Substitutions in a minibinder against a Nocardiopsis DUF1707 domain-containing protein

The target is a DUF1707 domain-containing protein from Nocardiopsis.

Target sequence: MEPLSPSPAPRRRASDADREQVVRHLNQAYAEGRLSLEEFDDRSSAAYRATFDDELRALLHDLPDAQHAVAAPVDTVELRTDSATIKRTGDWAVPRRLRVTSASGTVRLDFTEARVPFPVVDVELTVDSGTTVIILPRGGTADLDGVRTDHGTIRSRVPARPEPGVLHVRVSGYTMCGTIKVRQGRR

Starting binder sequence: DEELIKMILEEFQKELPDIDPNDSNYIYATNLMYNTFKARGIKDRDEKRRQIREYVKVFKRIYFR

Predicted starting complex, target first:
Amino acid sequence: MEPLSPSPAPRRRASDADREQVVRHLNQAYAEGRLSLEEFDDRSSAAYRATFDDELRALLHDLPDAQHAVAAPVDTVELRTDSATIKRTGDWAVPRRLRVTSASGTVRLDFTEARVPFPVVDVELTVDSGTTVIILPRGGTADLDGVRTDHGTIRSRVPARPEPGVLHVRVSGYTMCGTIKVRQGRR
Amino acid sequence: DEELIKMILEEFQKELPDIDPNDSNYIYATNLMYNTFKARGIKDRDEKRRQIREYVKVFKRIYFR
């Protein structure tokens, strides 16, 4: 008796982050001269229309993996503390959205050496009374208009307007009486 | 580099005059274009602008339909 053929694996739906990753790979191929502008246009349009992950992967079939590729990009990461310190420094992988909840802890998010595959990162803060420091690479910008507070301090030492070629961070959320600061890192 | 940024923003303004500068797709597209055209190193200013213009039309079709 012949064994039955295996069933096809279920198809996974693509996320918006998956589409952005594929378009970034296609753009790198165009920048390196591996794709013509017409080929980049055709494949990028197909990436926009793709519903399933395998459709996206097929668009990269004849291209090498990106040098220094980070792990698959993460759409949202949640960090939670009561009073302990949350610190992200050095070569850490930055998600598209970072949600931080803290009662009285210190939060330090240092983007200066981070792996940031997105030109815009959203940081959502729910912090009661602790201090949050966001440190950006040289030229980085941040919009803090989405932050509300009752008795806290919201301070930025970086421009609010995004600019091509530099990281932009959009900060939103709430602090009751904490401090939220954004500054640029040293050289 | 400032000249390249200005050229990119000018060509986007022509195709998308009402674009919100804080629109995530706009920020993404302009950053991608900057990195792309910095890497290609096109010397002729008119050819660089022409390729940027065509590239903007691609992003408009994809992200701003």

All structures and effects on binding are computed by a model, and none is measured.

Trial 1 makes Y55->F/Y63->W in helix 3 of the starting binder, the first template. After these substitutions, predicted affinity for the target is lower. One removes a hydroxyl and the other enlarges an aromatic ring, but neither design docks reliably, so no contacts explain the result. Both tyrosines stay.

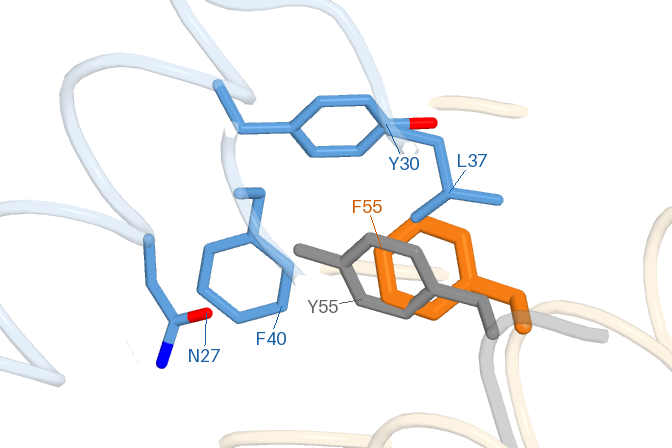
Y55->F near target N27, Y30, L37 and F40, with the old side chain gray, the new one orange and target residues blue. The close-ups each come from a single predicted structure, whose polar contacts are dashed; the discussion ignores those that don't recur across predictions.

Trial 2 makes Q51->M in helix 3. Following this substitution, the target is expected to be bound far better than by the template. The binder now takes a well-defined position, although its M51 only grazes target Y30. So little contact hardly explains the gain; replacing a polar amide with a hydrophobic side chain may instead help the binder's own helices pack. This variant becomes the template.

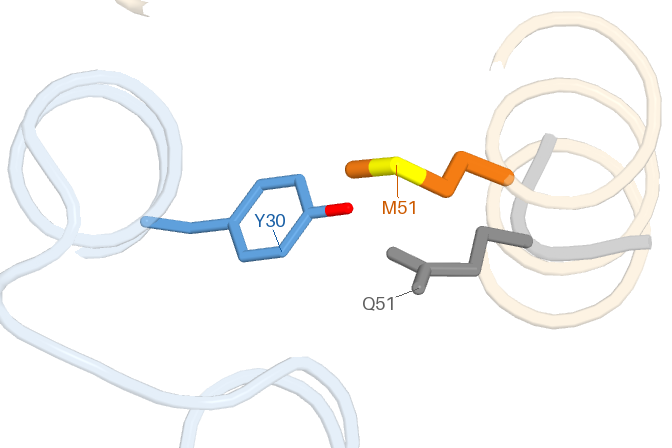
Q51->M beside target Y30.

Trial 3 makes L9->Y in helix 1. Computationally, this variant binds less favorably than the template. The leucine rests against target P164, which the tyrosine only brushes. Binder Y28 gains packing against target N27, but binder P21 loses target R161 and P162, and binder N22 loses its packing with target D143. The larger ring may fit poorly and unsettle the binder's loop. The leucine stays.

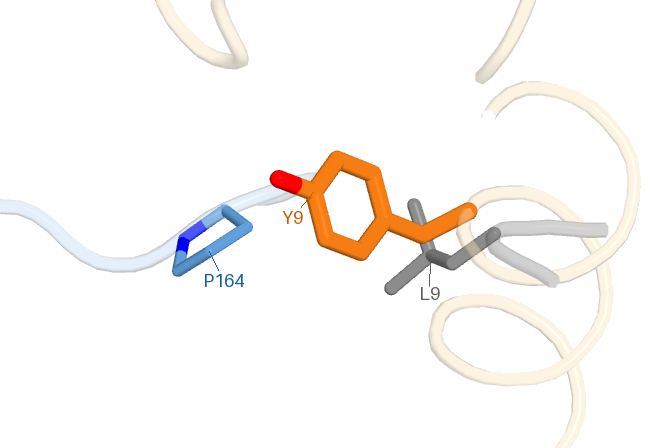
L9->Y beside target P164.

Trial 4 makes T30->I in helix 2. Its predicted effect is to weaken binding. The threonine contacts target P164, whereas the isoleucine meets target P119 in a shifted pose. Binder Y28 gains contacts with target R24 and N27, but binder I5 and P21 leave target E163 and R161, and binder S24 loses its hydrogen bond to target R170. The smaller, polar threonine seems more compatible with the original placement and is retained.

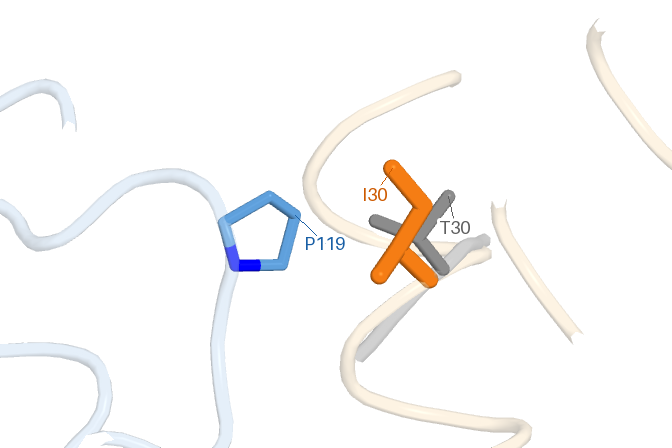
T30->I with target P119, the old binder overlaid on the new pose.

Trial 5 makes R40->L in helix 2. Applied to the template, it yields a far looser binder in the model. The arginine hydrogen-bonds to the backbone of target Y30 and A31. A leucine side chain cannot donate such bonds, which may be why the variant has no dependable placement. The template is unchanged.

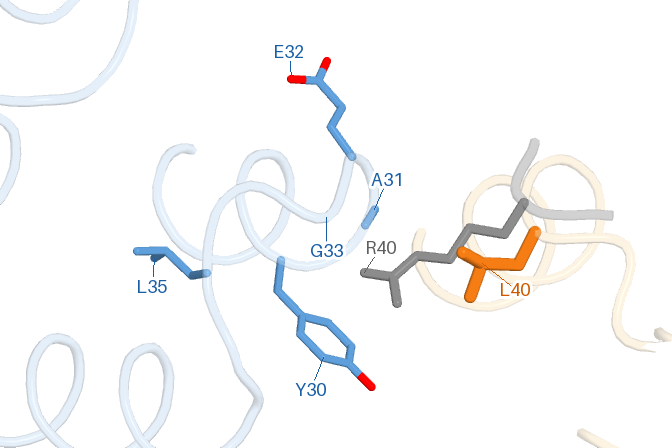
R40->L overlaid on the earlier pose, near target Y30, A31, G33 and L35.

Trial 6 makes I5->W in helix 1. Once it is made, the modelled interaction with the target is undermined. The isoleucine lies against target E163 and P164; the tryptophan lies against target R80, with the binder repositioned. Binder E2 gains a salt bridge to target R80 and binder N25 a hydrogen bond to target R24, but binder L9 leaves target P164 and binder P21 leaves target R161 and P162. The new contacts apparently do not make up for the lost hold on this target loop. The substitution is dropped.

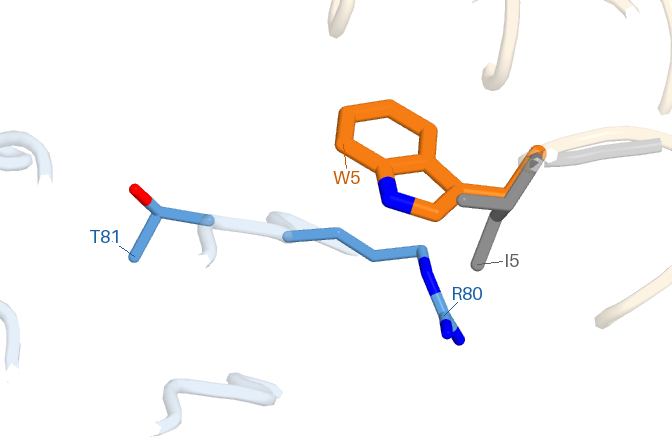
I5->W with target R80 and T81, the old binder overlaid on the new pose.

Trial 7 makes N31->R/Y63->D in helices 2 and 3. After this pair, predicted affinity is far lower. Binder N31 sits against target P119 and P164 and hydrogen-bonds to the backbone of target G165, while binder Y63 only skims target V23, N27 and Y48. The variant cannot be placed with confidence. A long arginine may crowd the asparagine's site, but its effect cannot be separated from that of the new aspartate. Neither is kept.

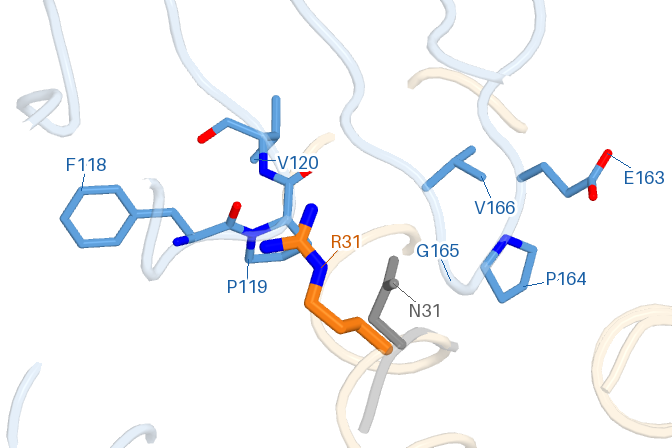
N31->R overlaid on the earlier pose, near target P119, P164 and G165.

Trial 8 makes Y55->V in helix 3. Following it, the target is predicted to be bound far worse than by the template. The tyrosine hydrogen-bonds to target N27 and packs against target Y30 and F40. Valine has neither the hydroxyl nor the reach of the ring, a likely reason that no reliable pose remains. The tyrosine stays.

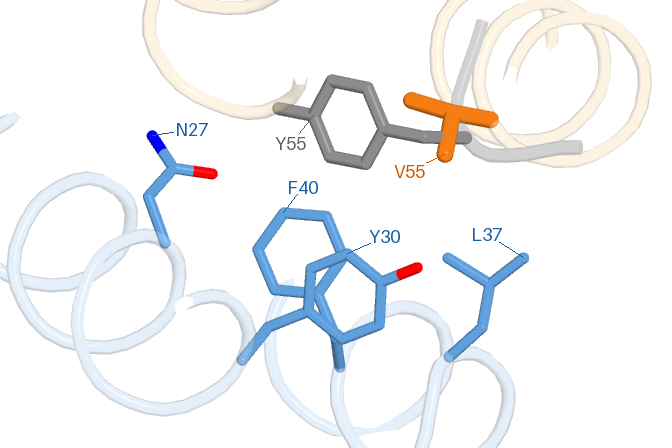
Y55->V near target N27, Y30, L37 and F40.

Trial 9 makes R40->E. Computationally, the variant binds far less favorably than the template. The arginine's hydrogen bonds to the backbone of target Y30 and A31 again give way to an uncertain placement. Glutamate is polar but, like leucine, offers no side-chain donor to backbone carbonyls, which suggests that hydrogen-bond donation matters here. The arginine is retained.

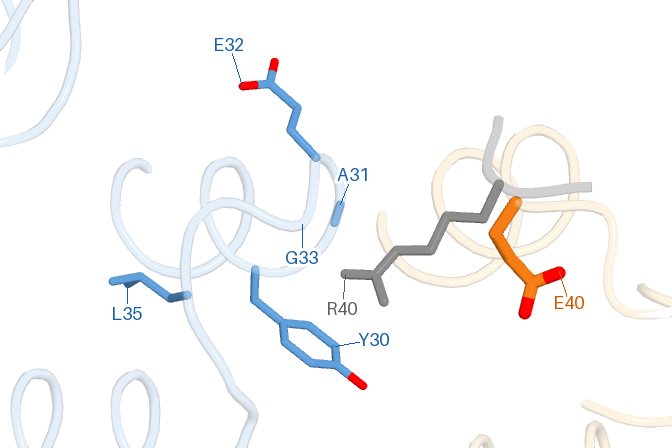
R40->E overlaid on the earlier pose, near target Y30, A31 and E32.

Trial 10 makes I5->V/L32->I in helices 1 and 2. The pair's predicted effect is to strengthen binding. Binder V5 keeps the contacts with target E163 and P164, and binder I32 those with target N27 and A31. Elsewhere, binder Y63 now settles against target Y48. These small changes in hydrophobic shape may refine the fit, though neither can be credited alone. Both join M51 in the template.

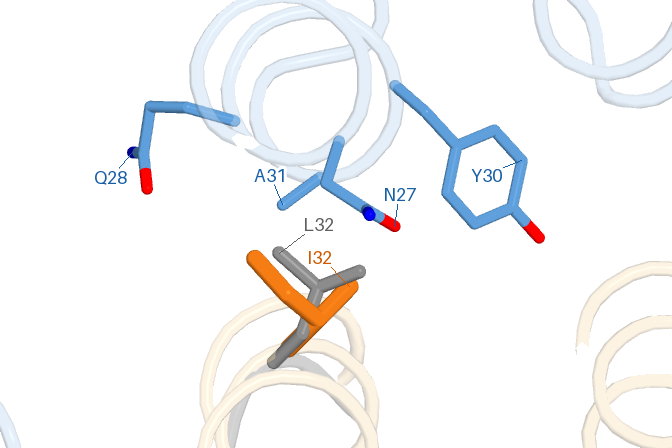
L32->I near target N27, Q28, Y30 and A31.

Trial 11 makes L9->Y again. Applied to the updated template, it yields a looser predicted binder. The leucine's contact with target P164 disappears, and the tyrosine finds no lasting partner on the target. Binder Y28 gains contacts with target R24 and N27, but binder V5 loses target E163 and binder P21 loses target R161 and P162. As before, the ring seems to disturb packing along this loop, and the leucine stays.

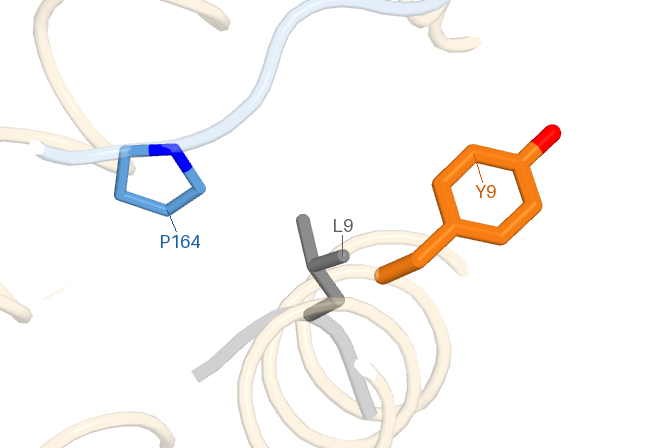
L9->Y shown with target P164.

Trial 12 makes N22->L in the loop before helix 2. Once it is made, the computed interaction is weakened. The asparagine hydrogen-bonds to target D143 and H168, packs against target D143 and R170, and bonds to that arginine through its backbone. The leucine merely brushes target R161 and P162, and binder I27 loses target P119. This polar patch appears to need the hydrogen bonds that an amide supplies. The template stands.

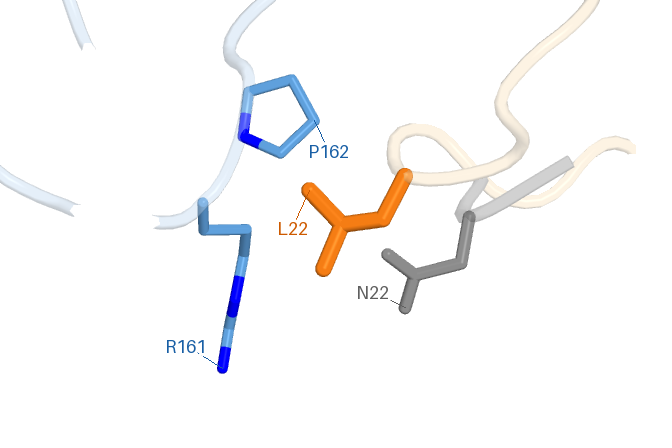
N22->L with target R161 and P162, the old binder overlaid on the new pose.

Trial 13 makes P21->I in the same binder loop. After it, predicted affinity is lower. The proline touches target R161 and P162, while the isoleucine keeps only R161. Binder V5, L9 and N22 also lose packing with target E163, P164 and D143, respectively. Proline's rigid ring may hold the loop in a shape that supports these contacts. It is retained.

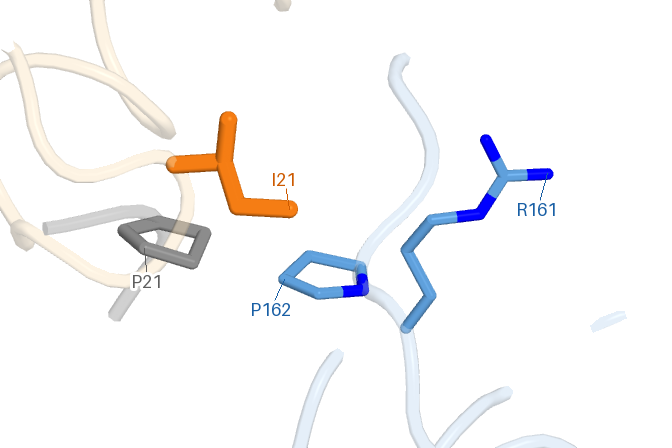
P21->I beside target R161 and P162.

Trial 14 makes P21->M/I27->T in the loop and helix 2. Following these substitutions, the target is expected to be bound less well than by the template. The methionine only grazes target R161, where the proline packs against both R161 and P162. The isoleucine nestles among target P119, V120 and P162, whereas the threonine scarcely reaches V120. Lost rigidity, lost hydrophobic surface or both could be responsible. Neither substitution is kept.

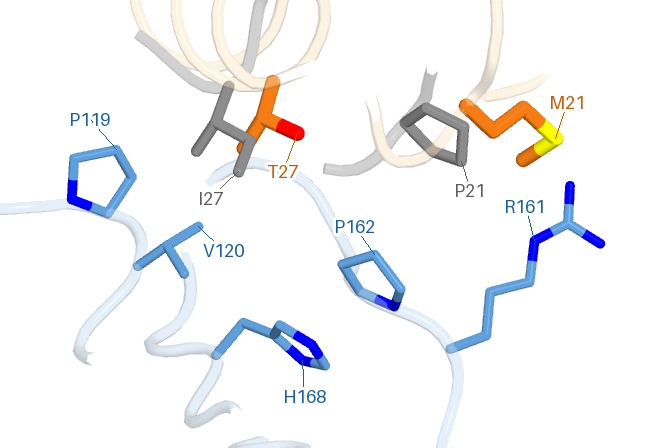
P21->M/I27->T near target P119, V120, R161 and P162.

Trial 15 makes N31->D in helix 2. Its modelled effect is to weaken binding. The aspartate keeps the contact with target P119 and the hydrogen bond to the backbone of target G165, but loses target P164. Binder P21 also parts from target R161 and P162. Since the side chains are similar in size, the negative charge or the missing amide donor is a plausible cause. The asparagine stays.

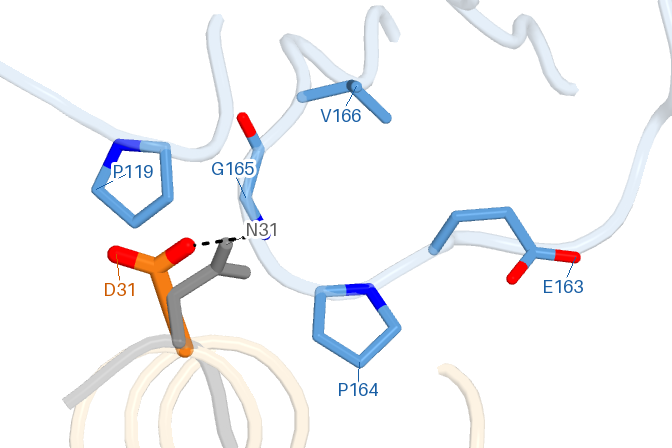
N31->D near target P119, E163, P164 and G165.

Trial 16 makes I62->L in helix 3. Its predicted effect is to strengthen binding greatly. The leucine keeps the isoleucine's contacts with target F40, S44 and Y48 and adds target S45, although binder Y63 loses its packing with target Y48. Moving the branch point away from the backbone may let the side chain fit this target helix more closely. The substitution is kept.

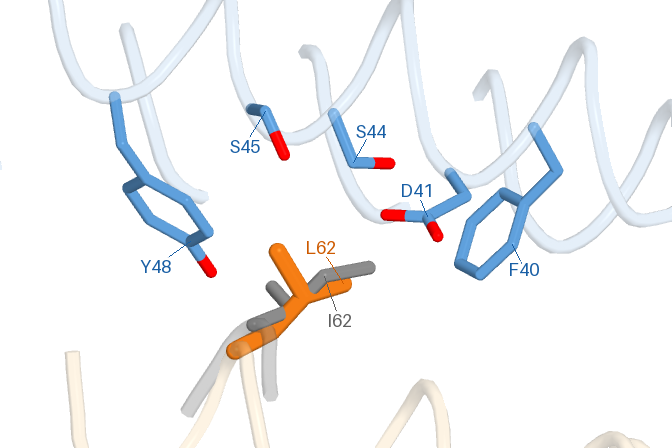
I62->L near target F40, S44, S45 and Y48.

The best design overall carries I5->V/L32->I/Q51->M/I62->L. It has a confidently modelled interface and is predicted to bind far better than the starting binder.

Final binder sequence: DEELVKMILEEFQKELPDIDPNDSNYIYATNIMYNTFKARGIKDRDEKRRMIREYVKVFKRLYFR

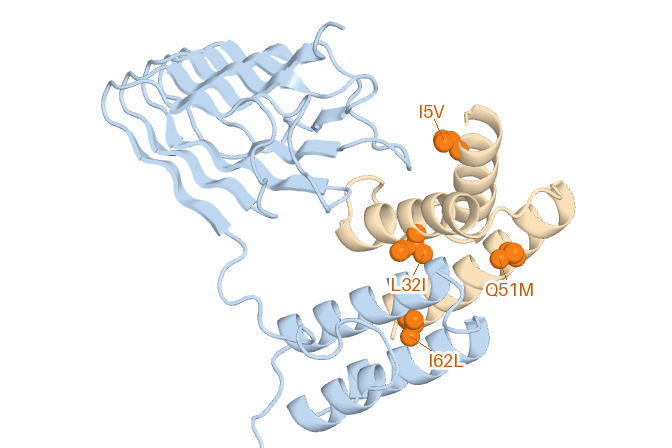
The final complex, with the target pale blue, the binder pale orange and the side chains that differ from the start as orange spheres.

The predictions favor a binder that holds both the target's helices and its loops. Against the helices, they favor arginine at binder position 40 to bond to the backbone of target Y30 and A31, tyrosine at binder position 55 to meet target N27, Y30 and F40, and leucine at binder position 62 to pack among target F40, S44, S45 and Y48. Binder R61 and R65 add modelled salt bridges to target D41 and E20, though neither is tested. Methionine is strongly favored over glutamine at binder position 51, perhaps through the binder's own fold.

Along the target loops around P119 and from R161 to G165, the predictions favor compact binder side chains: V5 (tested only together with I32), L9, a rigid P21, T30 and probably a hydrophobic I27. They also favor neutral amides, with binder N22 facing target D143, H168 and R170 and binder N31 facing target G165. They disfavor large aromatics at binder positions 5 and 9, isoleucine at 21 or 30, a negative charge at 31, and loss of the hydrogen-bonding side chains at 22, 40 and 55.